Mutating a minibinder against enterobactin synthase component D

The starting design is an 89-residue helical minibinder whose second helix lies along the target, enterobactin synthase component D from Rouxiella.

Target: MMTPQKHATLDDFIVETEYGVIGDDADVRYLKVSFCTEAYREEDFARYAINKPDSLTRAVPKRKAEYLAGRYCCAALLRGFSVSSEVTTHQDRSPCWPQGMRGTISHGTVSDGYSQAMAIVTSRPQLCLGADIEVLNREVLREICETFTQPAEREYLQTLAIDLDFSLLLAFSAKESLFKALYPQVKTFFGFEYASVDSINTLNKTFVLRFNRDLNEVFTAGVKIKGSYAFDGKIIITIVVIDSLSPF

Starting design: MDVDRLWRLIDRAEENGLSELLVKLLRAYARQYMAADNEFKENRRPDPESRERYRQARREFEELIREVIELLQRIEGVDPRFLGFEDFF

In silico complex, binder last:
């Protein structure tokens, strides 16, 4: 659960920031920014002291802006841990965190020209973190729901007194967060079919995912993973935090 | 399959204005396929379980690509040959 502590208005590219912690843990920190892709300039990498990787040289401004905003969040959070090393990118395009640090990055387009990016960073070596930002798109969700949900899962979601499109958006985002949390540790592929939404609590803004099959010796069929979400009617943020010393 | 080519095709789809949610779905499946492909290439004599995981991941990704091609044509009117998705097979 996101616990905001500071809000600020910044400048023309990074418009607003929200800093806080996840749950009550001062060592699991997040920074979320709203940024304006139309205000992005090539000079902004230097202005924020973020190295532009060669792979972005030919990317469109939107892609450069998203990378910059995400890495801005990372750099700001790492300074709070007295870490000046940058977050780079592995060959599989996942973030490469400085030694002793763990984290997750996400972004999403809110409206034309406006986006959000978020990073979560921790120095706690046992924590597995995943976060995801998605924007509600009812037509696309209906078209692709079978690619990320099981038939029985969809039947269950339909029984809830909850907007089905929201439930589908949550299912997609939660599973993305689960993958991001676990992949650095398990280093094995697993798809959307490995887990189903077990429950959604709209009062506490939490969800439970349940494994449908064995991922490894720890995450076996029937194991449940709790997560949290924030939803403003348009944008969902899902967060999964797993303590590898006490995964259930 | 060339993993760098796969990422370039997904990036090209995003640059052509495809829905962000659809691009994120493609990236999710590409990550799974890439991980399976790397595991398979590094294990010169993979056990039967590892071999089956790779085959399943590949089948699921290929199936997703076919579904995405159909969606691109129906919803967004994009010619899949322009994006080159059929070259994954």
């Amino acid at each position: 659960m996101m616990t905001p502590q500071k809000h600020a208005t910044l400048d023309d590219f990074i418009v607003e920031t929200e800093y806080g912690v996840i749950g009550d843990d001062a060592d699991v920190r997040y920074l979320k920014v709203s940024f304006c892709t139309e205000a992005y300039r090539e000079e902004d990498f230097a202005r924020y002291a973020i190295n532009k990787p060669d792979s972005l040289t030919r990317a469109v401004p939107k892609r450069k802006a998203e990378y910059l905003a995400g890495r801005y969040c990372c750099a700001a959070l790492l300074r709070g841990f007295s870490v000046s090393s940058e977050v780079t990118t592995h060959q599989d395009r996942s973030p490469c965190w400085p030694q002793g640090m763990r984290g997750t990055i996400s972004h999403g387009t809110v409206s034309d020209g406006y986006s959000q990016a978020m990073a979560i960073v921790t120095s706690r070596p046992q924590l597995c973190l995943g976060a995801d930002i998605e924007v509600l798109n009812r037509e696309v969700l209906r078209e692709i729901c079978e690619t990320f949900t099981q038939p029985a899962e969809r039947e269950y979601l339909q029984t809830l007194a909850i907007d089905l499109d929201f439930s589908l958006l949550l299912a997609f985002s939660a599973k993305e967060s689960l993958f991001k949390a676990l992949y650095p540790q398990v280093k094995t592929f697993f798809g959307f079919e490995y887990a189903s939404v077990d429950s959604i609590n709209t009062l506490n803004k939490t969800f439970v995912l349940r494994f449908n099959r064995d991922l490894n010796e720890v995450f076996t069929a029937g194991v449940k993973i709790k997560g949290s979400y924030a939803f403003d009617g348009k944008i969902i943020i899902t967060i999964v935090v797993i303590d590898s010393l006490s995964p259930f | 399959m060339d993993v760098d080519r796969l990422w370039r095709l997904i990036d090209r789809a995003e640059e052509n204005g495809l829905s962000e949610l659809l691009v994120k779905l493609l990236r999710a499946y590409a990550r799974q396929y890439m991980a399976a492909d790397n595991e398979f290439k590094e294990n010169r004599r993979p056990d039967p379980e590892s071999r089956e995981r790779y085959r399943q991941a590949r089948r699921e990704f290929e199936e997703l690509i076919r579904e995405v091609i159909e969606l691109l044509q129906r919803i967004e009117g994009v010619d899949p040959r322009f994006l080159g998705f059929e070259d994954f097979f």

Helix 2 sets leucines against a hydrophobic patch on the target, with polar and charged side chains around them. Helix 1 meets the target near K62 and R63, and helix 3 near E143. All structures and binding changes here are computed, and none has been checked by measurement. Each step mutates the parent, the best design up to that point.

Step 1. R31->H changes a helix 2 arginine that forms a salt bridge with the target's E176 and rests against its F179. Is the variant predicted to be a poorer binder than the parent? Result: Yes, far poorer, so R31 stays. No reliable bound arrangement emerges. Histidine is shorter and mostly uncharged, so it probably cannot replace arginine's reach or charge.

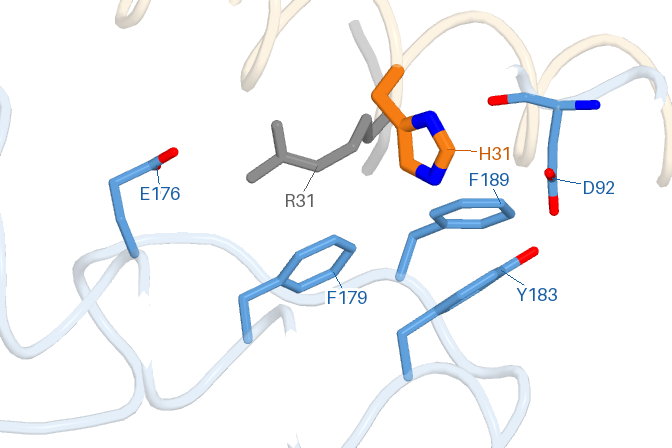
R31->H near the target's E176, F179 and F189, with the old side chain gray, the new one orange and target residues blue. In every panel, a dashed line is a polar contact in that particular model; the text follows the consensus of the predictions, so the two can differ.

Step 2. L21->T alters a helix 2 leucine nestled against the target's V140, L141, I144 and F172. Does the variant gain or lose predicted affinity? Result: Neither; it is about unchanged, and the parent stands. The smaller, more polar threonine keeps only the V140 contact, which suggests that filling this spot completely is not essential.

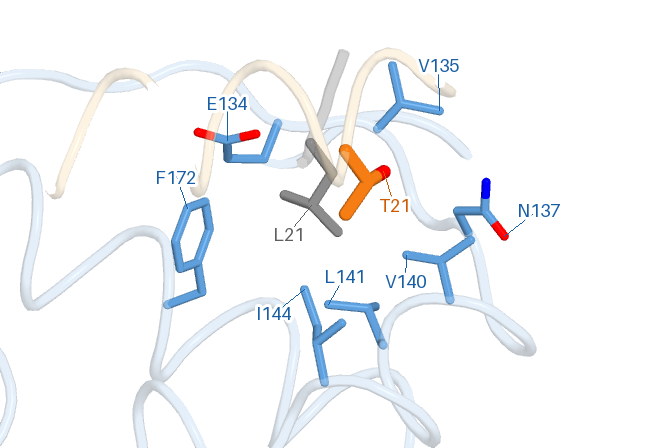
L21->T beside the target's V140, L141, I144 and F172.

Step 3. Y29->R replaces a helix 2 tyrosine that hydrogen-bonds to the backbone of the target's T147 and leans on its F192. Is the mutation predicted to harm or help the complex? Result: Neither; it is roughly neutral and is not kept. Arginine only grazes T147, so the tyrosine's contacts appear dispensable.

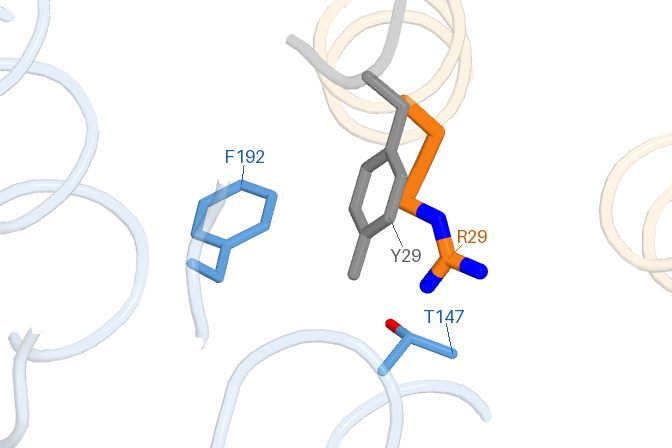
Y29->R near the target's T147 and F192.

Step 4. E14->Y swaps out a helix 1 glutamate that pairs with the target's K62 but sits near its negative E66. Is the variant expected to outperform the parent at binding? Result: No, they perform alike, and E14 stays. Tyrosine lies against the target's K62, R63 and E66 and hydrogen-bonds to E66. These contacts and the relieved repulsion may simply offset the lost salt bridge.

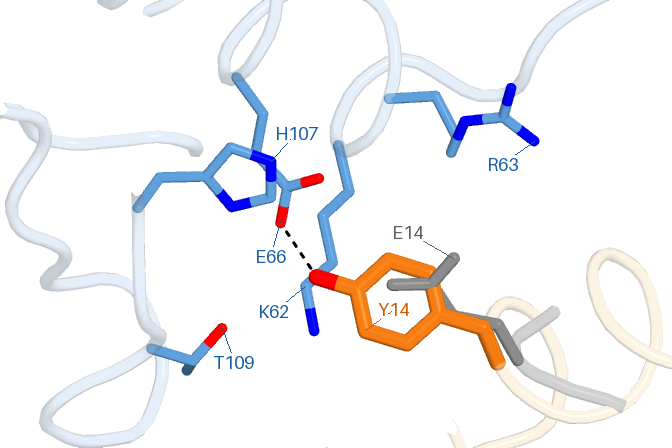
E14->Y with the target's K62, R63 and E66.

Step 5. L25->F changes the helix 2 leucine seated among the target's I144, T147, F172 and F192. Is complex formation predicted to be favoured or disfavoured? Result: Probably disfavoured, so the parent is retained. Phenylalanine touches the same residues, while the binder's Q32 loses contact with the target's G191. The rigid ring may fit this hollow less comfortably than leucine.

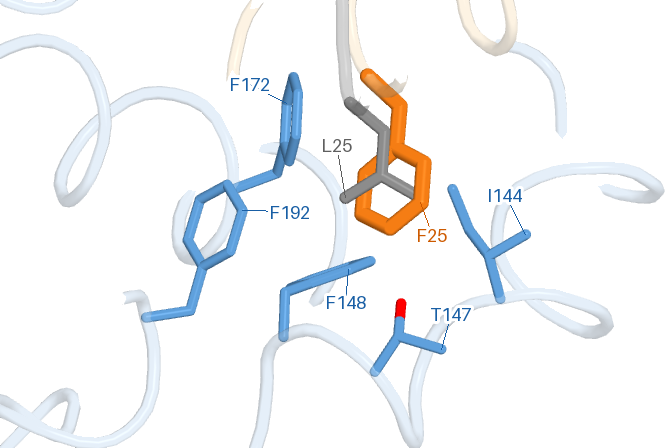
L25->F among the target's I144, T147, F172 and F192.

Step 6. L25->R puts arginine in place of that same leucine. Does it improve predicted recognition of the target? Result: No, recognition is far worse, and L25 stays. The binder finds no dependable placement, plausibly because burying a charge among nonpolar groups is costly. Together with step 5, this suggests a site that suits a medium-sized hydrophobic side chain.

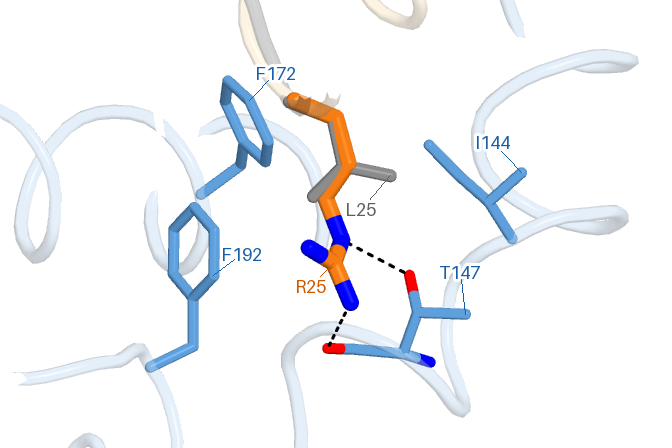
L25->R facing the target's I144, T147, F172 and F192.

Step 7. E15->K reverses the charge of a helix 1 residue resting on the target's V60. Is the variant predicted to be a poorer binder than the parent? Result: No, an equivalent binder, and the parent stands. Lysine makes no lasting contact with the target, so touching V60 seems to count for little.

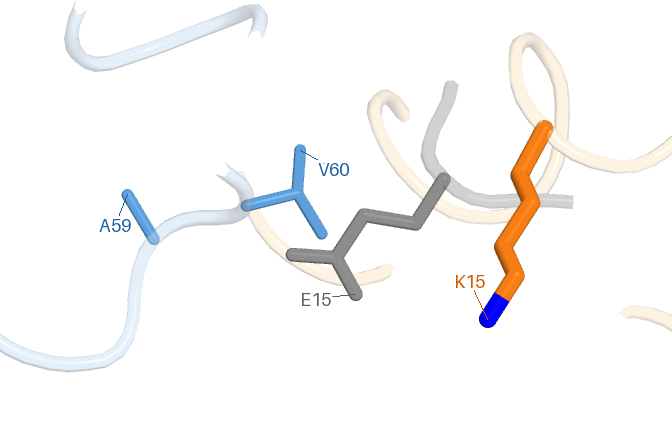
E15->K near the target's A59 and V60.

Step 8. E15->I gives that same neighbour of the target's V60 a branched hydrophobic side chain. Does predicted affinity rise or fall? Result: Neither; it stays about level, and E15 remains. Isoleucine keeps the V60 contact, while the binder's D11 loses its salt bridge to the target's R63. Position 15 appears tolerant of very different chemistries.

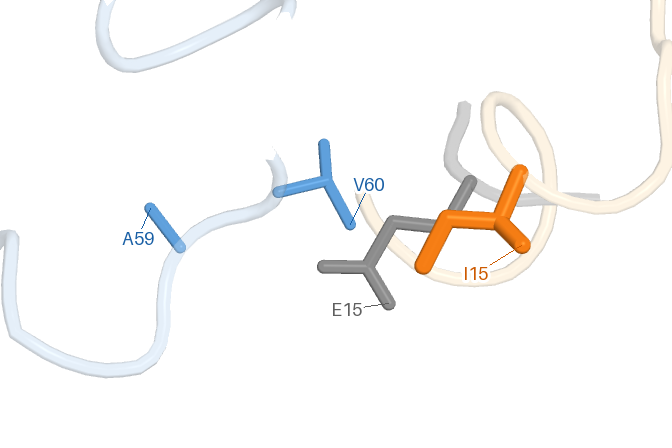
E15->I near the target's A59 and V60.

Step 9. S19->N alters a serine in the loop before helix 2 that only brushes the target's N137 and V140. Is the mutation predicted to harm or help the complex? Result: It helps, and the variant becomes the parent. Asparagine's own contacts are just as faint and do not explain the gain. Elsewhere, the binder's E15 now pairs with the target's R63 and its Y29 settles against the target's T147, so the loop may subtly reposition the helices.

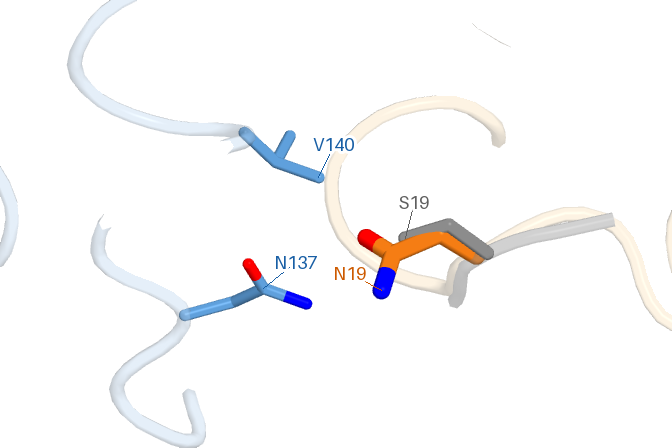
S19->N near the target's N137 and V140.

Step 10. E15->S and K24->E come together. E15 touches the target's V60 and pairs with its R63. K24, on helix 2, forms salt bridges with the target's D132 and E134, hydrogen-bonds to its I133 backbone and lies along its F172. Is the variant expected to outperform the parent? Result: No, it underperforms, and both mutations are dropped. S15 hardly reaches V60, E24 puts negative charge beside E134, and the binder's D11 and E14 lose their salt bridges to R63. Weaker charge pairing is a likely cause, but neither mutation is tested alone.

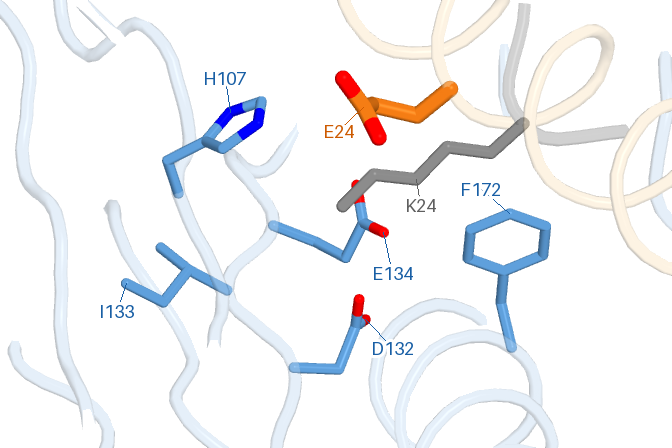
K24->E beside the target's D132, I133, E134 and F172.

Step 11. A35->Q lengthens a helix 2 alanine that touches the target's F189, a loop residue. Is complex formation predicted to be favoured or disfavoured? Result: Favoured, and Q35 joins N19 in the parent. Glutamine keeps the contact and adds a hydrogen bond to the F189 backbone. Its amide probably helps secure this loop, even though the binder's L25 and Y29 lose some packing.

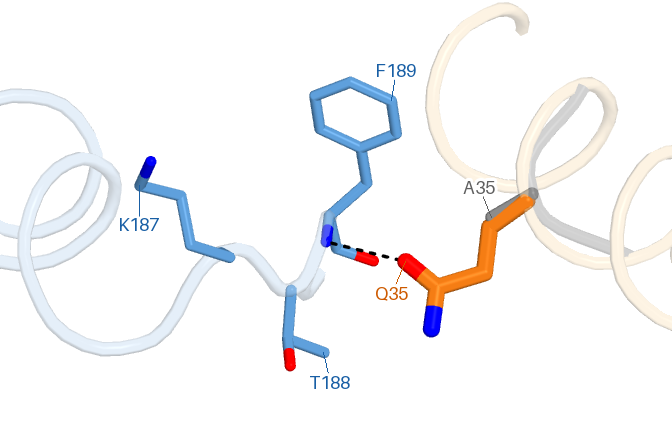
A35->Q beside the target's K187, T188 and F189.

Step 12. L21->V is paired with L64->S. In this parent, L21 contacts the target's E134, V140, L141 and F172, while L64, on helix 3, skims its T147. Does the pair improve predicted recognition? Result: No, recognition worsens, and neither is kept. V21 reaches only F172, S64 has no stable target contact, and the binder's L25 slips off the target's I144. Since threonine is tolerated at position 21, a smaller side chain there is not a sufficient explanation. Losing L64 may loosen the binder's own helix packing, but the effects cannot be separated.

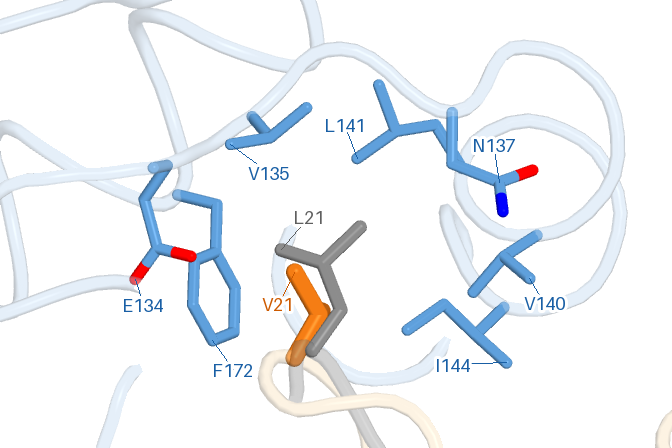
L21->V near the target's V140, L141 and F172.

Step 13. L21->I and K24->E change the leucine on the target's hydrophobic patch and the lysine paired with its D132 and E134. Is the variant predicted to be a poorer binder than the parent? Result: No, an equivalent binder, and the parent stands. I21 holds on to the target's V140, L141 and F172. E24 still touches F172 but loses the salt bridges and lies near the target's negative E176. The contacts do not explain this tolerance, which cautions against blaming step 10 on K24->E alone.

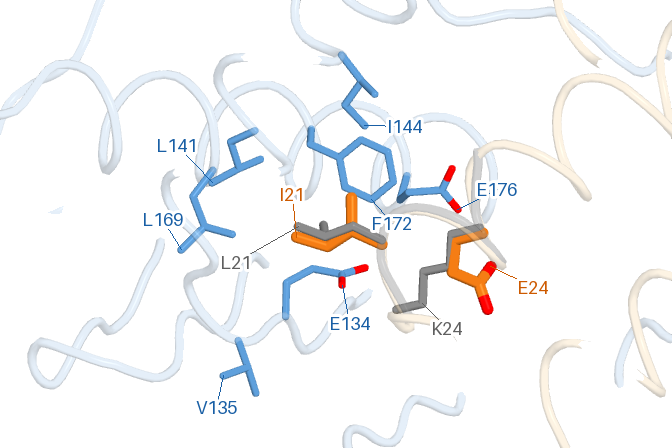
L21->I and K24->E near the target's E134, L141, F172 and E176.

Step 14. E20->Q and D79->N each turn an acid into an amide. E20, on helix 2, pairs with the target's K62, touches its G108, hydrogen-bonds to its T109 and sits near its negative E66. D79, in a loop, makes no persistent target contact. Does the variant gain or lose predicted affinity? Result: It gains affinity, and both mutations enter the parent. Q20 hydrogen-bonds to the target's E134 and to the backbones of its T109 and I133, while N79 stays clear. A neutral hydrogen-bond donor plausibly suits these acidic surroundings, though the credit belongs to the pair.

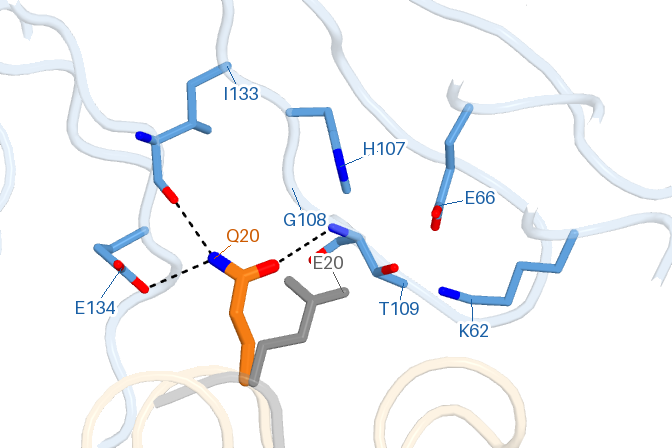
E20->Q among the target's K62, E66, T109, I133 and E134.

Step 15. N16->V changes a helix 1 asparagine with no regular target contact. Is the mutation predicted to harm or help the complex? Result: Neither; it is roughly neutral and is left out. Valine also stays away from the target, which probably explains the indifference.

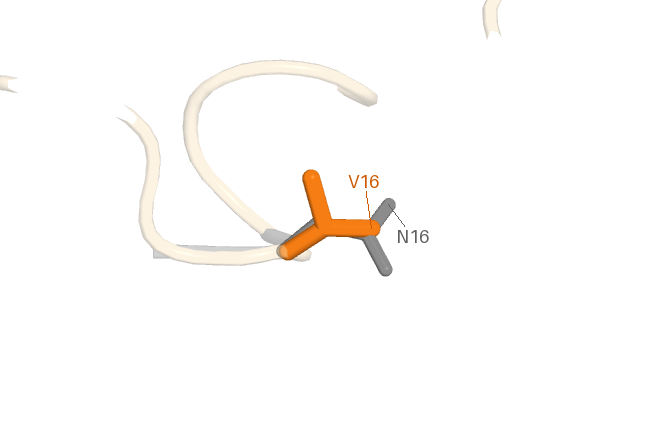
N16->V, with no target residue close enough to be drawn.

The best design overall comes from step 14 and carries S19->N, E20->Q, A35->Q and D79->N. It is predicted to bind far better than the starting design, with a confidently modelled interface.

Final design: MDVDRLWRLIDRAEENGLNQLLVKLLRAYARQYMQADNEFKENRRPDPESRERYRQARREFEELIREVIELLQRIEGVNPRFLGFEDFF

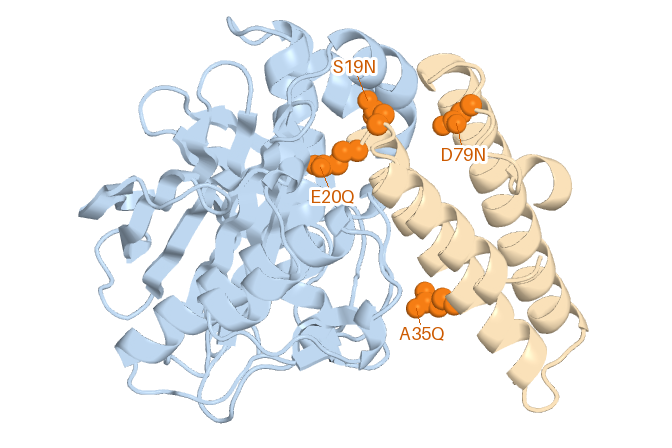
The final complex, with the target pale blue, the binder pale orange and the side chains that differ from the start as orange spheres.

Against this target, the predictions favour an interface carried by helix 2. Binder position 25 wants leucine against the target's I144, T147 and F192; avoid arginine and probably phenylalanine. Position 31 prefers arginine to histidine. In the final model it lies against the target's F179 and F189 without the E176 salt bridge, so its length may matter as much as its charge.

The predictions also favour amides around that core: glutamine at binder position 35 to reach the target's F189 backbone, asparagine at 19, and glutamine at 20 near the target's I133 and E134, though only tested alongside N79. Lysine at 24 complements the target's D132 and E134, but the evidence that it is needed is mixed. Binder positions 14, 15, 16, 21 and 29 tolerate the single mutations tried, with no predicted gain. Avoid combining E15->S with K24->E, or L21->V with L64->S.